# Substitutions in a minibinder against a VOC domain-containing protein

The target is a VOC domain-containing protein: MQFRVARHTNQINEIRDFYIKVLNFEILGEFKNHNGYDGIFIGKTDLSWHLEFTTTHENINHHFDEDDCLVFYPTTQQEYDEIIERLELHQIKPIKSKNPYWNENGISFLDPDGFVVIVSPLRIK

The starting binder is: RTLREYLDEAAVEGPVPASKILLKAQKEVPLTEREEQLMSALTVAVMDGDKAEARRVAAELKAEQ

The predicted pose of the binder on its target:
């Protein structure tokens, strides 16, 4: 099964830069003014899933719950350590998760829209 | 199938690059509004796995060049 997570953003360039520079994702494609939407597809070529971010000329007020999150599971210690290094390099401060499970089992931080992103070492082999 | 592979498939008689659009990007030459619209439609079709639409749009991009 293929999978996509799609989300609106008011700040598509900041979102793109965050997911590329911090999580080392790639731009899989971009579109402009497709039925009034600009957008980007972000992921890695060999994955069965990707992210989509879209924007319009409307300034949308987004409200996220503290329990709404994306969780990424690096499969190597090197990949995990590199993400942590890039968080520090870009001065992105870890946050405390409302769910104490993630305080024990990952590092929580915010993307530029204030959406919770978690990186977890639980699948490192 | 990648965006590039659809563009290459639409090329006539082999390696005439349907990638004039990729060459414009490499040389920092702006796309026309029509080219940008067609590239956007191609990107969405490719990412959605809509092979028939991707082939249709790639052929239309070739006709624009």
């Amino acid at each position: 099964m293929q999978f996509r997570v799609a989300r609106h953003t008011n700040q598509i360039n900041e979102i793109r830069d965050f997911y590329i520079k911090v999580l080392n994702f790639e731009i899989l494609g971009e579109f402009k003014n497709h039925n009034g939407y600009d957008g980007i597809f972000i992921g890695k070529t060999d994955l069965s899933w990707h992210l989509e971010f879209t924007t319009t000329h409307e300034n949308i007020n987004h409200h996220f719950d503290e329990d709404d999150c994306l969780v990424f599971y690096p499969t190597t210690q090197q990949e995990y350590d590199e993400i942590i290094e890039r968080l520090e390099l870009h001065q992105i401060k870890p946050i405390k998760s409302k769910n104490p499970y993630w305080n024990e089992n990952g590092i929580s931080f915010l993307d530029p829209d204030g959406f919770v992103v978690i990186v977890s070492p639980l699948r490192i082999k | 199938r990648t965006l590039r592979e659809y563009l290459d498939e639409a090329a006539v008689e082999g390696p005439v690059p349907a990638s004039k659009i990729l060459l414009k990007a490499q040389k920092e030459v702006p796309l026309t509004e029509r080219e940008e619209q067609l590239m956007s439609a191609l990107t969405v079709a490719v990412m959605d796995g809509d092979k028939a639409e991707a082939r249709r749009v790639a052929a239309e991009l070739k006709a624009e060049q």

None of these binders has been made or tested, and all structures and effects on binding are predictions.

Variant 1. After P30K, the binder is predicted to bind far more tightly, and the substitution is kept. Neither proline nor lysine makes steady target contact from this loop. Elsewhere, binder P17 now rests against target T45, binder S19 hydrogen-bonds to the backbone of target L28, and binder K20 forms a salt bridge with target E26. Removing the rigid proline may let helix 2 settle against the target.

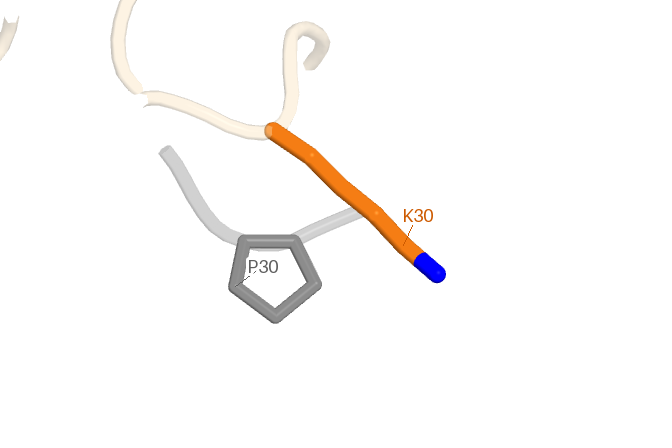
P30K is shown with the old side chain gray and the new one orange; target residues, blue in other close-ups, are too distant to appear. Each close-up shows one of several predicted models, with close polar atoms joined by dashes; the description keeps to bonds found in a majority of the models.

Variant 2. When it comes to S19V with K20Y, predicted binding gets far worse, and neither is kept. These helix 2 positions lose the backbone hydrogen bond to target L28 and the salt bridge to target E26, and both now only graze L28. Valine has no hydroxyl and tyrosine no positive charge, so either loss could be responsible.

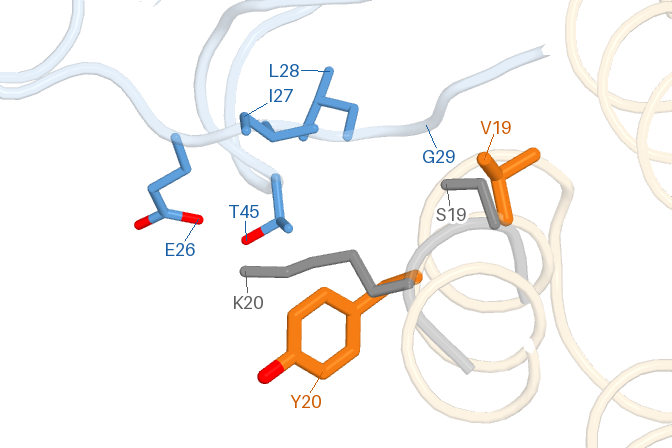
S19V and K20Y are shown with target E26, I27, L28, G29 and T45.

Variant 3. The binder with E28R and K51R added is expected to grip the target more tightly, and both join P30K in the best design so far. Neither position, in helices 2 and 4 respectively, steadily touches the target before or after. Binder V16 gains contact with target L28 and T45, and binder K20 gains a hydrogen bond to T45. The effect appears indirect and cannot be assigned to either substitution.

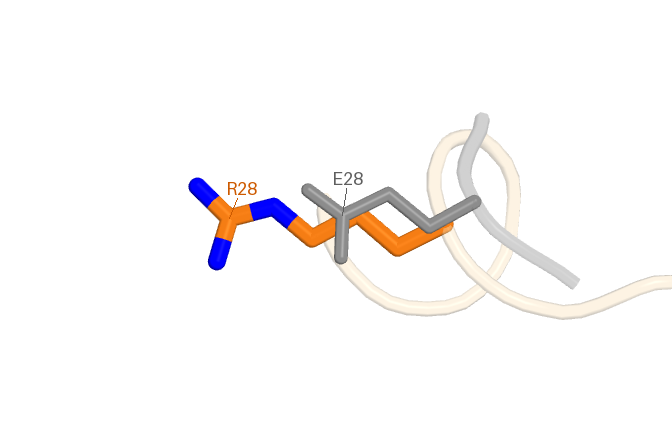
E28R is shown with no target residue near enough to draw.

Variant 4. It seems that V16A with D48Y, placed in the best design so far, is unfavorable to predicted binding, and the pair is dropped. Alanine retains the contacts with target L28 and T45. In helix 3, tyrosine lies against target R4, F41 and E52 and hydrogen-bonds to E52, but the salt bridge to R4 disappears, as does the backbone hydrogen bond from binder M47 to R4. The added packing may not repay the lost charge pair.

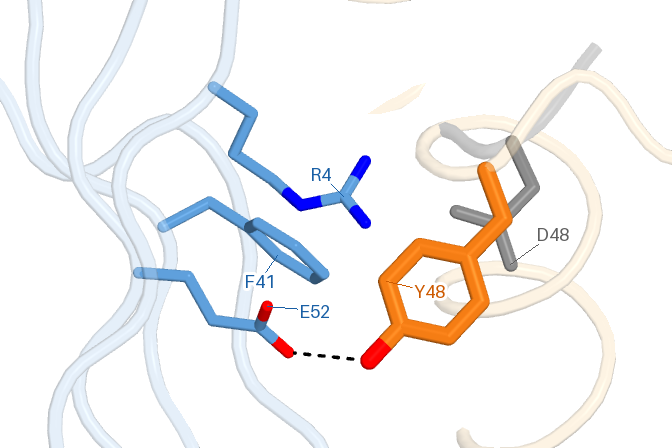
D48Y is shown with target R4, F41 and E52.

Variant 5. Adding M47H and D48Y is predicted to make binding far weaker, so both are left out. Histidine still meets target F41 and H50, and adds contact with target L28 and a hydrogen bond to H50. Tyrosine again gives up the salt bridge to target R4. A polar ring may suit this largely hydrophobic patch less than flexible methionine, though its effect is not isolated.

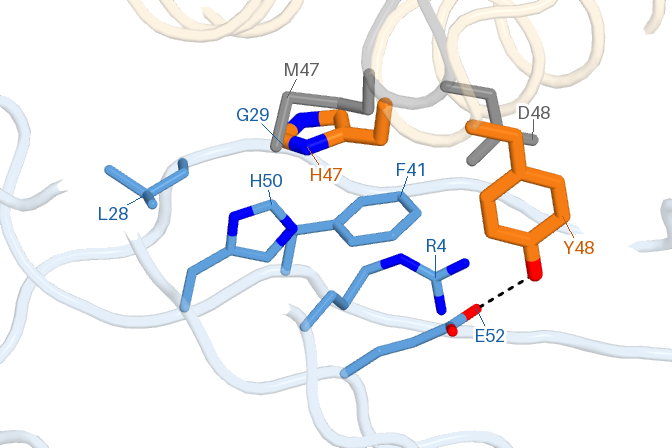
M47H and D48Y appear with target R4, L28, F41, H50 and E52.

Variant 6. Following Q37E, computed affinity stays near that of the best design so far, which remains unchanged. This helix 3 glutamine only brushes target K32 and N33, and glutamate makes no lasting contact. Despite the nearby lysine, the new negative charge finds no steady partner.

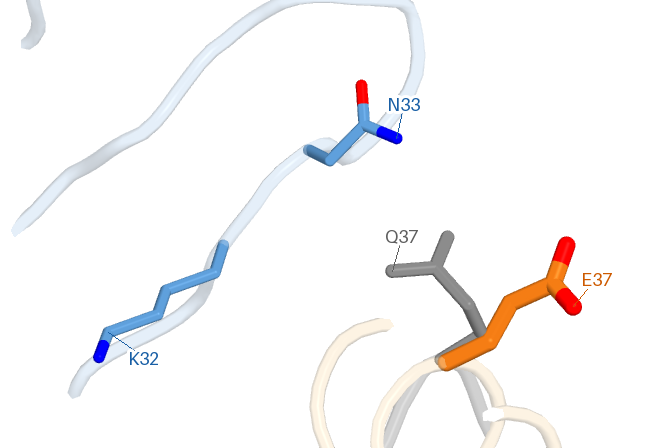
Q37E is shown with target K32 and N33.

Variant 7. After V16Y and Q37E, the binder is expected to bind about as before, and neither is adopted. Tyrosine keeps the contacts with target L28 and T45 and extends to target W49 and H50, hydrogen-bonding to both. Binder K20 trades its hydrogen bond to T45 for packing, and binder E37 again has no steady partner. The extra contacts bring no evident gain.

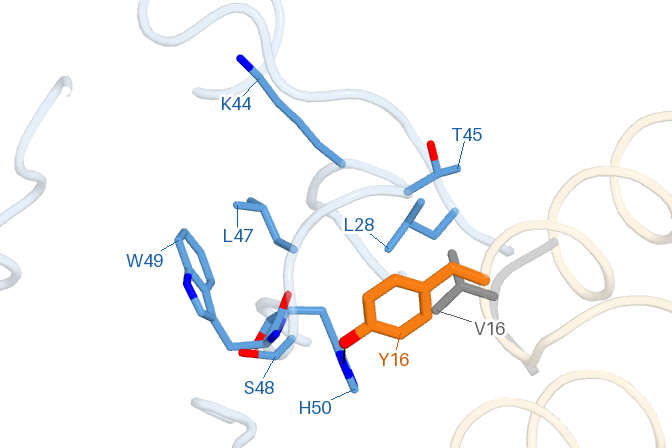
V16Y appears among target residues including L28, T45, W49 and H50.

Variant 8. With M47E and D48N, modelled binding gets far worse, and the pair is discarded. Glutamate keeps the backbone hydrogen bond to target R4 and the contact with target F41 but loses target H50. Asparagine reduces the R4 salt bridge to a hydrogen bond, and binder V16 also loses its contacts. Placing a charge against an aromatic surface and removing one beside arginine are both plausible costs.

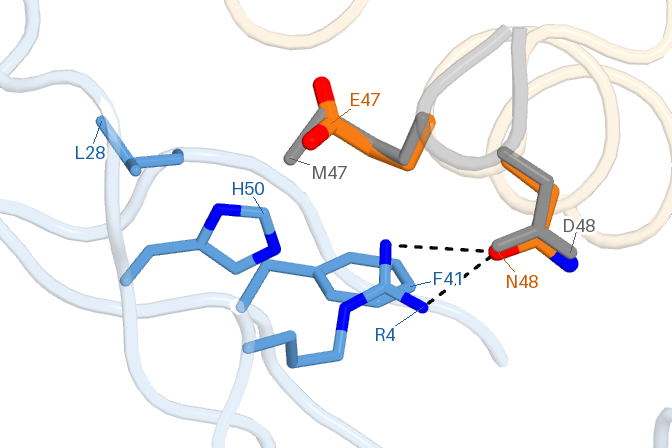
M47E and D48N are shown with target R4, L28, F41 and H50.

Variant 9. The Q26K form of the binder is predicted to grip the target less tightly and is not kept. In helix 2, glutamine hydrogen-bonds to the backbone of target E30, whereas lysine forms a salt bridge with its side chain. Binder V16 loses its contacts and binder K20 its hydrogen bond to target T45, suggesting that the new pairing disturbs how the helix sits.

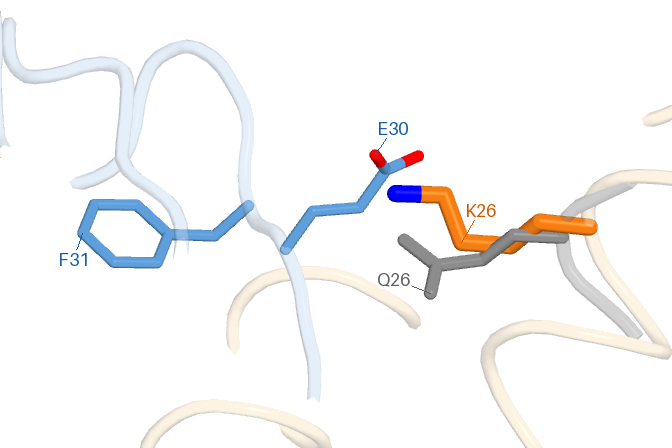
Q26K is shown with target E30 and F31.

Variant 10. V16L with D48M seems unfavorable to computed binding, and neither is carried forward. Leucine touches target L28 and T45 just as valine does. Methionine lies against target R4 and F41 but cannot form the salt bridge, which is the likelier cost. Binder L23 also parts from target E30, and binder T43 from target F41.

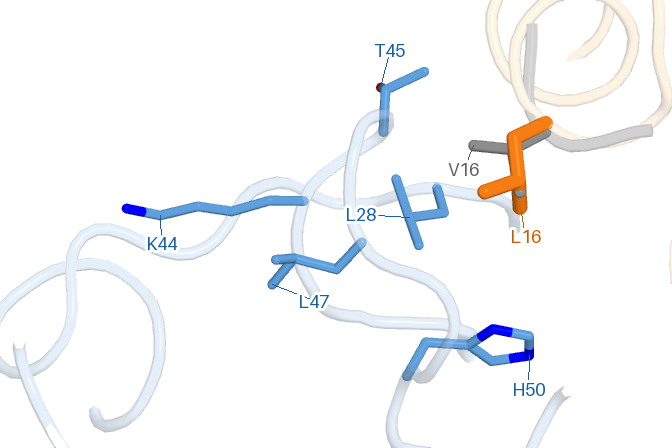
V16L appears with target L28, K44, T45, L47 and H50.

Variant 11. Adding K20S is expected to make binding far weaker, so lysine stays. Its long chain lies along target L28 while its amine pairs with target E26 and hydrogen-bonds to target T45. Short, neutral serine does none of this. The binder shifts, with its T43 and M47 gaining contacts as its V16 and S19 lose theirs, which suggests that the lysine anchors helix 2.

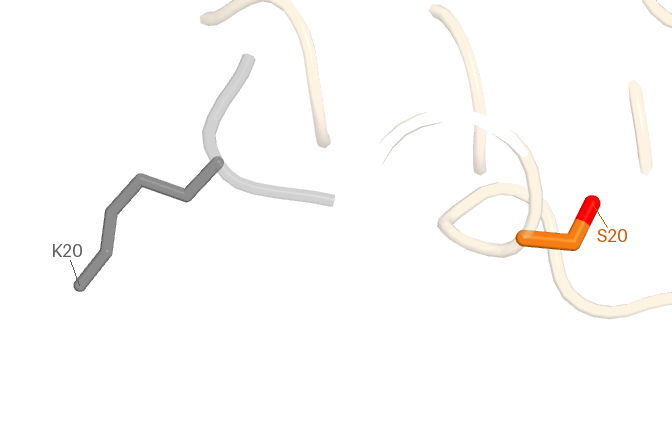
K20S is shown with the old binder laid onto the new pose and no target residue near enough to draw.

Variant 12. Following V44Y, predicted affinity is roughly maintained, and valine is retained. In helix 3, valine sits against target F31 and H34. Tyrosine keeps both, reaches target F41 and E52, and hydrogen-bonds to E52. There appears to be room for a ring here, but little reward for one.

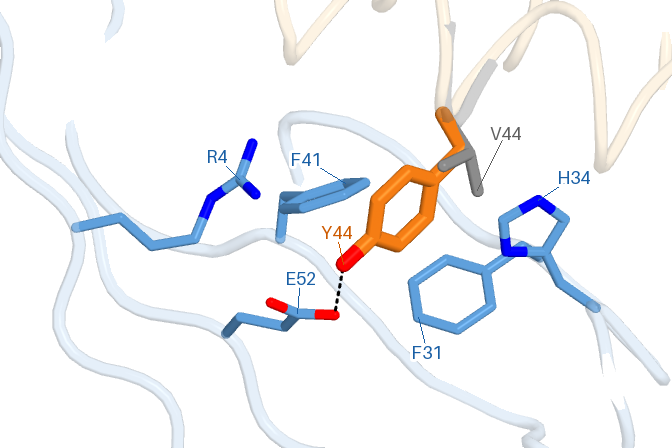
V44Y is shown with target R4, F31, H34, F41 and E52.

Variant 13. After V44W, the binder is predicted to bind much as before, and the substitution is not taken up. Tryptophan likewise adds target F41 and E52 to the valine's contacts, this time hydrogen-bonding to target H34. Valine may already supply the useful packing.

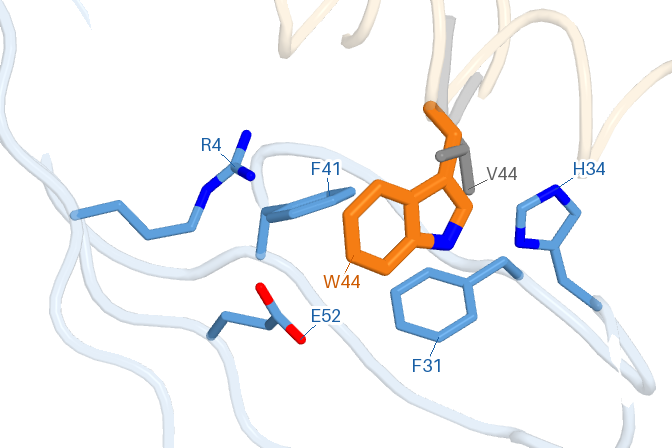
V44W is shown with target R4, F31, H34, F41 and E52.

Variant 14. When it comes to T43N, computed binding gets far worse, so threonine stays. In helix 3 it fits against target G29 and F41. Asparagine exchanges that packing for a hydrogen bond to the backbone of target E30, while binder Q26 loses its own bond to that backbone. A compact, branched side chain probably fits better over the glycine than a polar amide does.

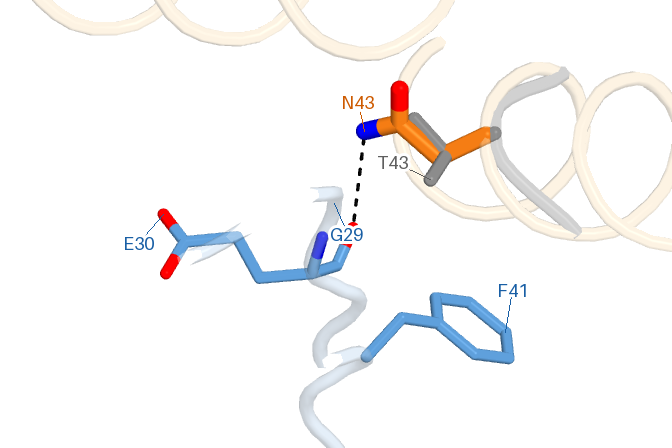
T43N appears with target G29, E30 and F41.

Variant 15. The form carrying Q26R and R28E is expected to hold the target less tightly and is set aside. Arginine replaces the backbone hydrogen bond to target E30 with packing and a salt bridge, but comes close to the like charge of target K32. Binder position 28, back to glutamate, still has no steady contact. Binder V16 loses its contacts, as with Q26K, although binder E36 now touches K32. Either substitution may contribute.

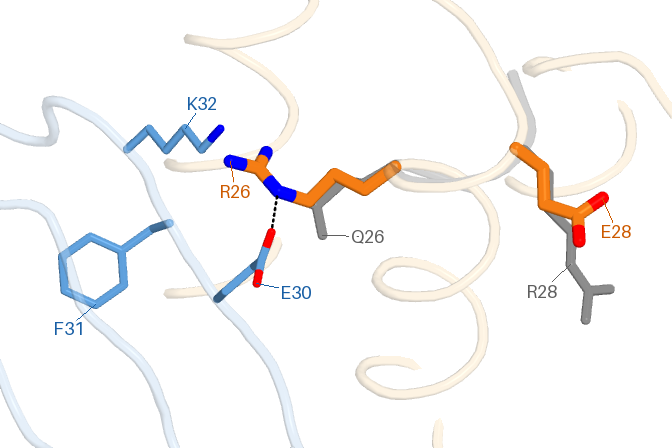
Q26R and R28E are shown with target E30, F31 and K32.

Variant 16. It seems that L23R is largely inconsequential for predicted binding, and leucine remains. From helix 2, leucine touches target I27 and E30, while arginine keeps I27 and forms a salt bridge with E30. The charge pair may simply offset the packing it replaces.

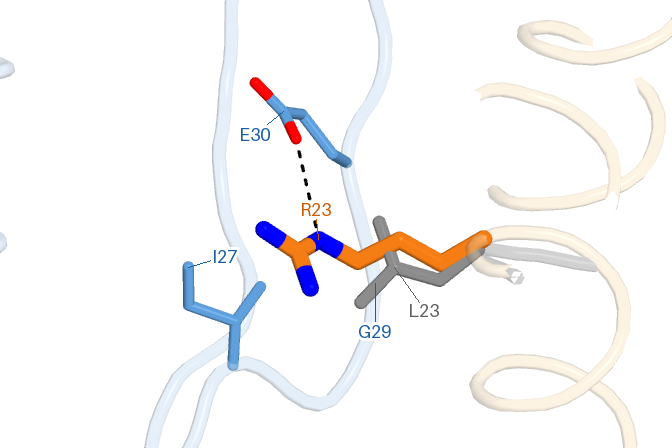
L23R is shown with target I27, G29 and E30.

Variant 17. Adding S40T and V44L is predicted to weaken binding greatly, and neither is kept. Both helix 3 positions retain their contacts, including the hydrogen bond from position 40 to the backbone of target K32. Threonine adds target H34 and leucine adds target F41, so local contacts do not explain the result. Binder V16 loses its contacts and binder K20 its bond to target T45, perhaps because the binder seats differently.

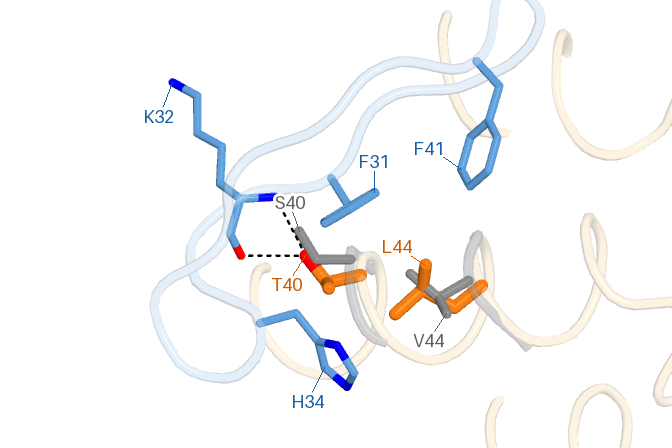
S40T and V44L appear with target F31, K32, H34 and F41.

Variant 18. Following K20H, computed affinity falls far below that of the best design so far, so lysine again stays. Its contacts with target E26, L28 and T45 give way to a backbone-to-backbone hydrogen bond with L28. Histidine is shorter and mostly uncharged, which, as with serine, points to a need for reach and positive charge.

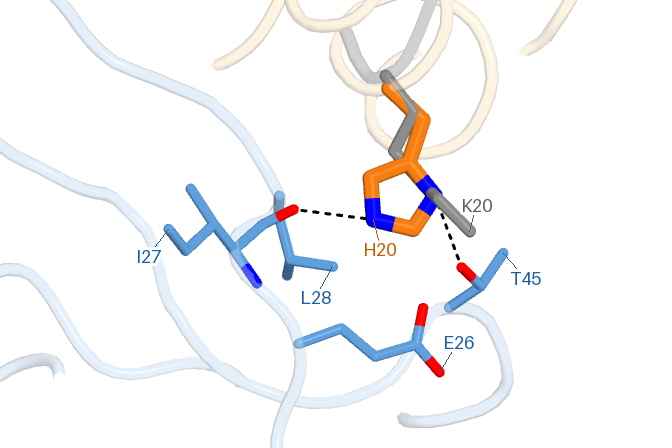
K20H is shown with target E26, I27, L28 and T45.

Variant 19. After S19W and D48W, the binder is expected to bind far more loosely, and both are rejected. The original residues hydrogen-bond to the backbone of target L28 and pair with target R4, respectively. The variant cannot be placed reliably on the target, so its contacts are unknown, though bulky rings could disrupt both interactions.

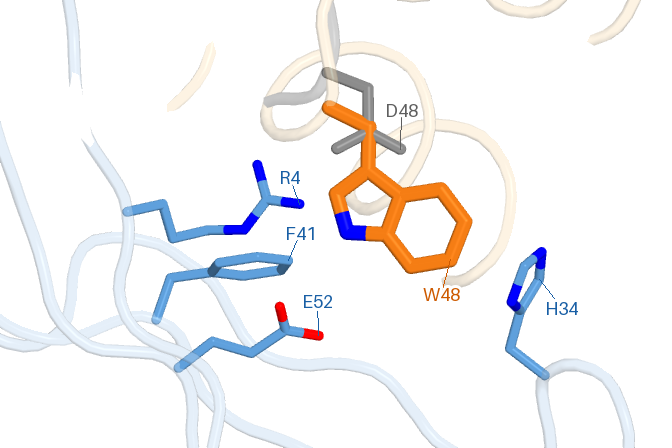
D48W is shown with target R4, H34, F41 and E52.

The best design overall is variant 3, which carries E28R, P30K and K51R and is predicted to bind far better than the start, with a confidently modelled interface. Its sequence is: RTLREYLDEAAVEGPVPASKILLKAQKRVKLTEREEQLMSALTVAVMDGDRAEARRVAAELKAEQ

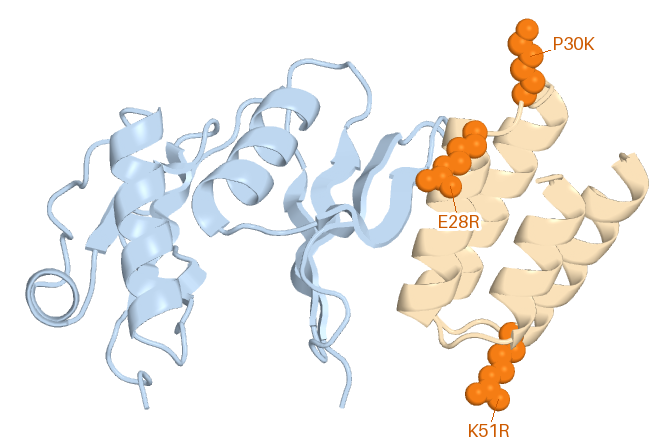
The final complex is shown with the target pale blue, the binder pale orange and the side chains that differ from the start as orange spheres.

The predictions favor a binder that lays both helix 2 and helix 3 against the target's strands. None of the retained substitutions steadily touches the target, so their benefit probably comes from positioning other residues.

On helix 2, the clearest preference is for lysine at position 20, reaching target E26, L28 and T45. Binder S19 and Q26 supply neutral polar groups that bond to the target backbone at L28 and E30, and both variants with a positive charge at binder position 26 fare worse. Binder V16, P17 and L23 provide nonpolar packing, with tyrosine apparently tolerated at 16 and arginine at 23.

On helix 3, the predictions favor serine at 40 by the backbone of target K32, compact threonine at 43 over target G29 and F41, and valine or an aromatic residue at 44 against target F31 and H34. They also favor methionine at 47 against target F41 and H50, and aspartate at 48 opposite target R4. The preferences at binder positions 19, 40, 47 and 48 are less certain because they rest on paired substitutions.

The changes to avoid, on these predictions, are removing the charges at binder positions 20 and 48, putting more polar groups at 43 or 47, and combining S40T with V44L. Larger side chains and new salt bridges often add contacts here without improving predicted binding.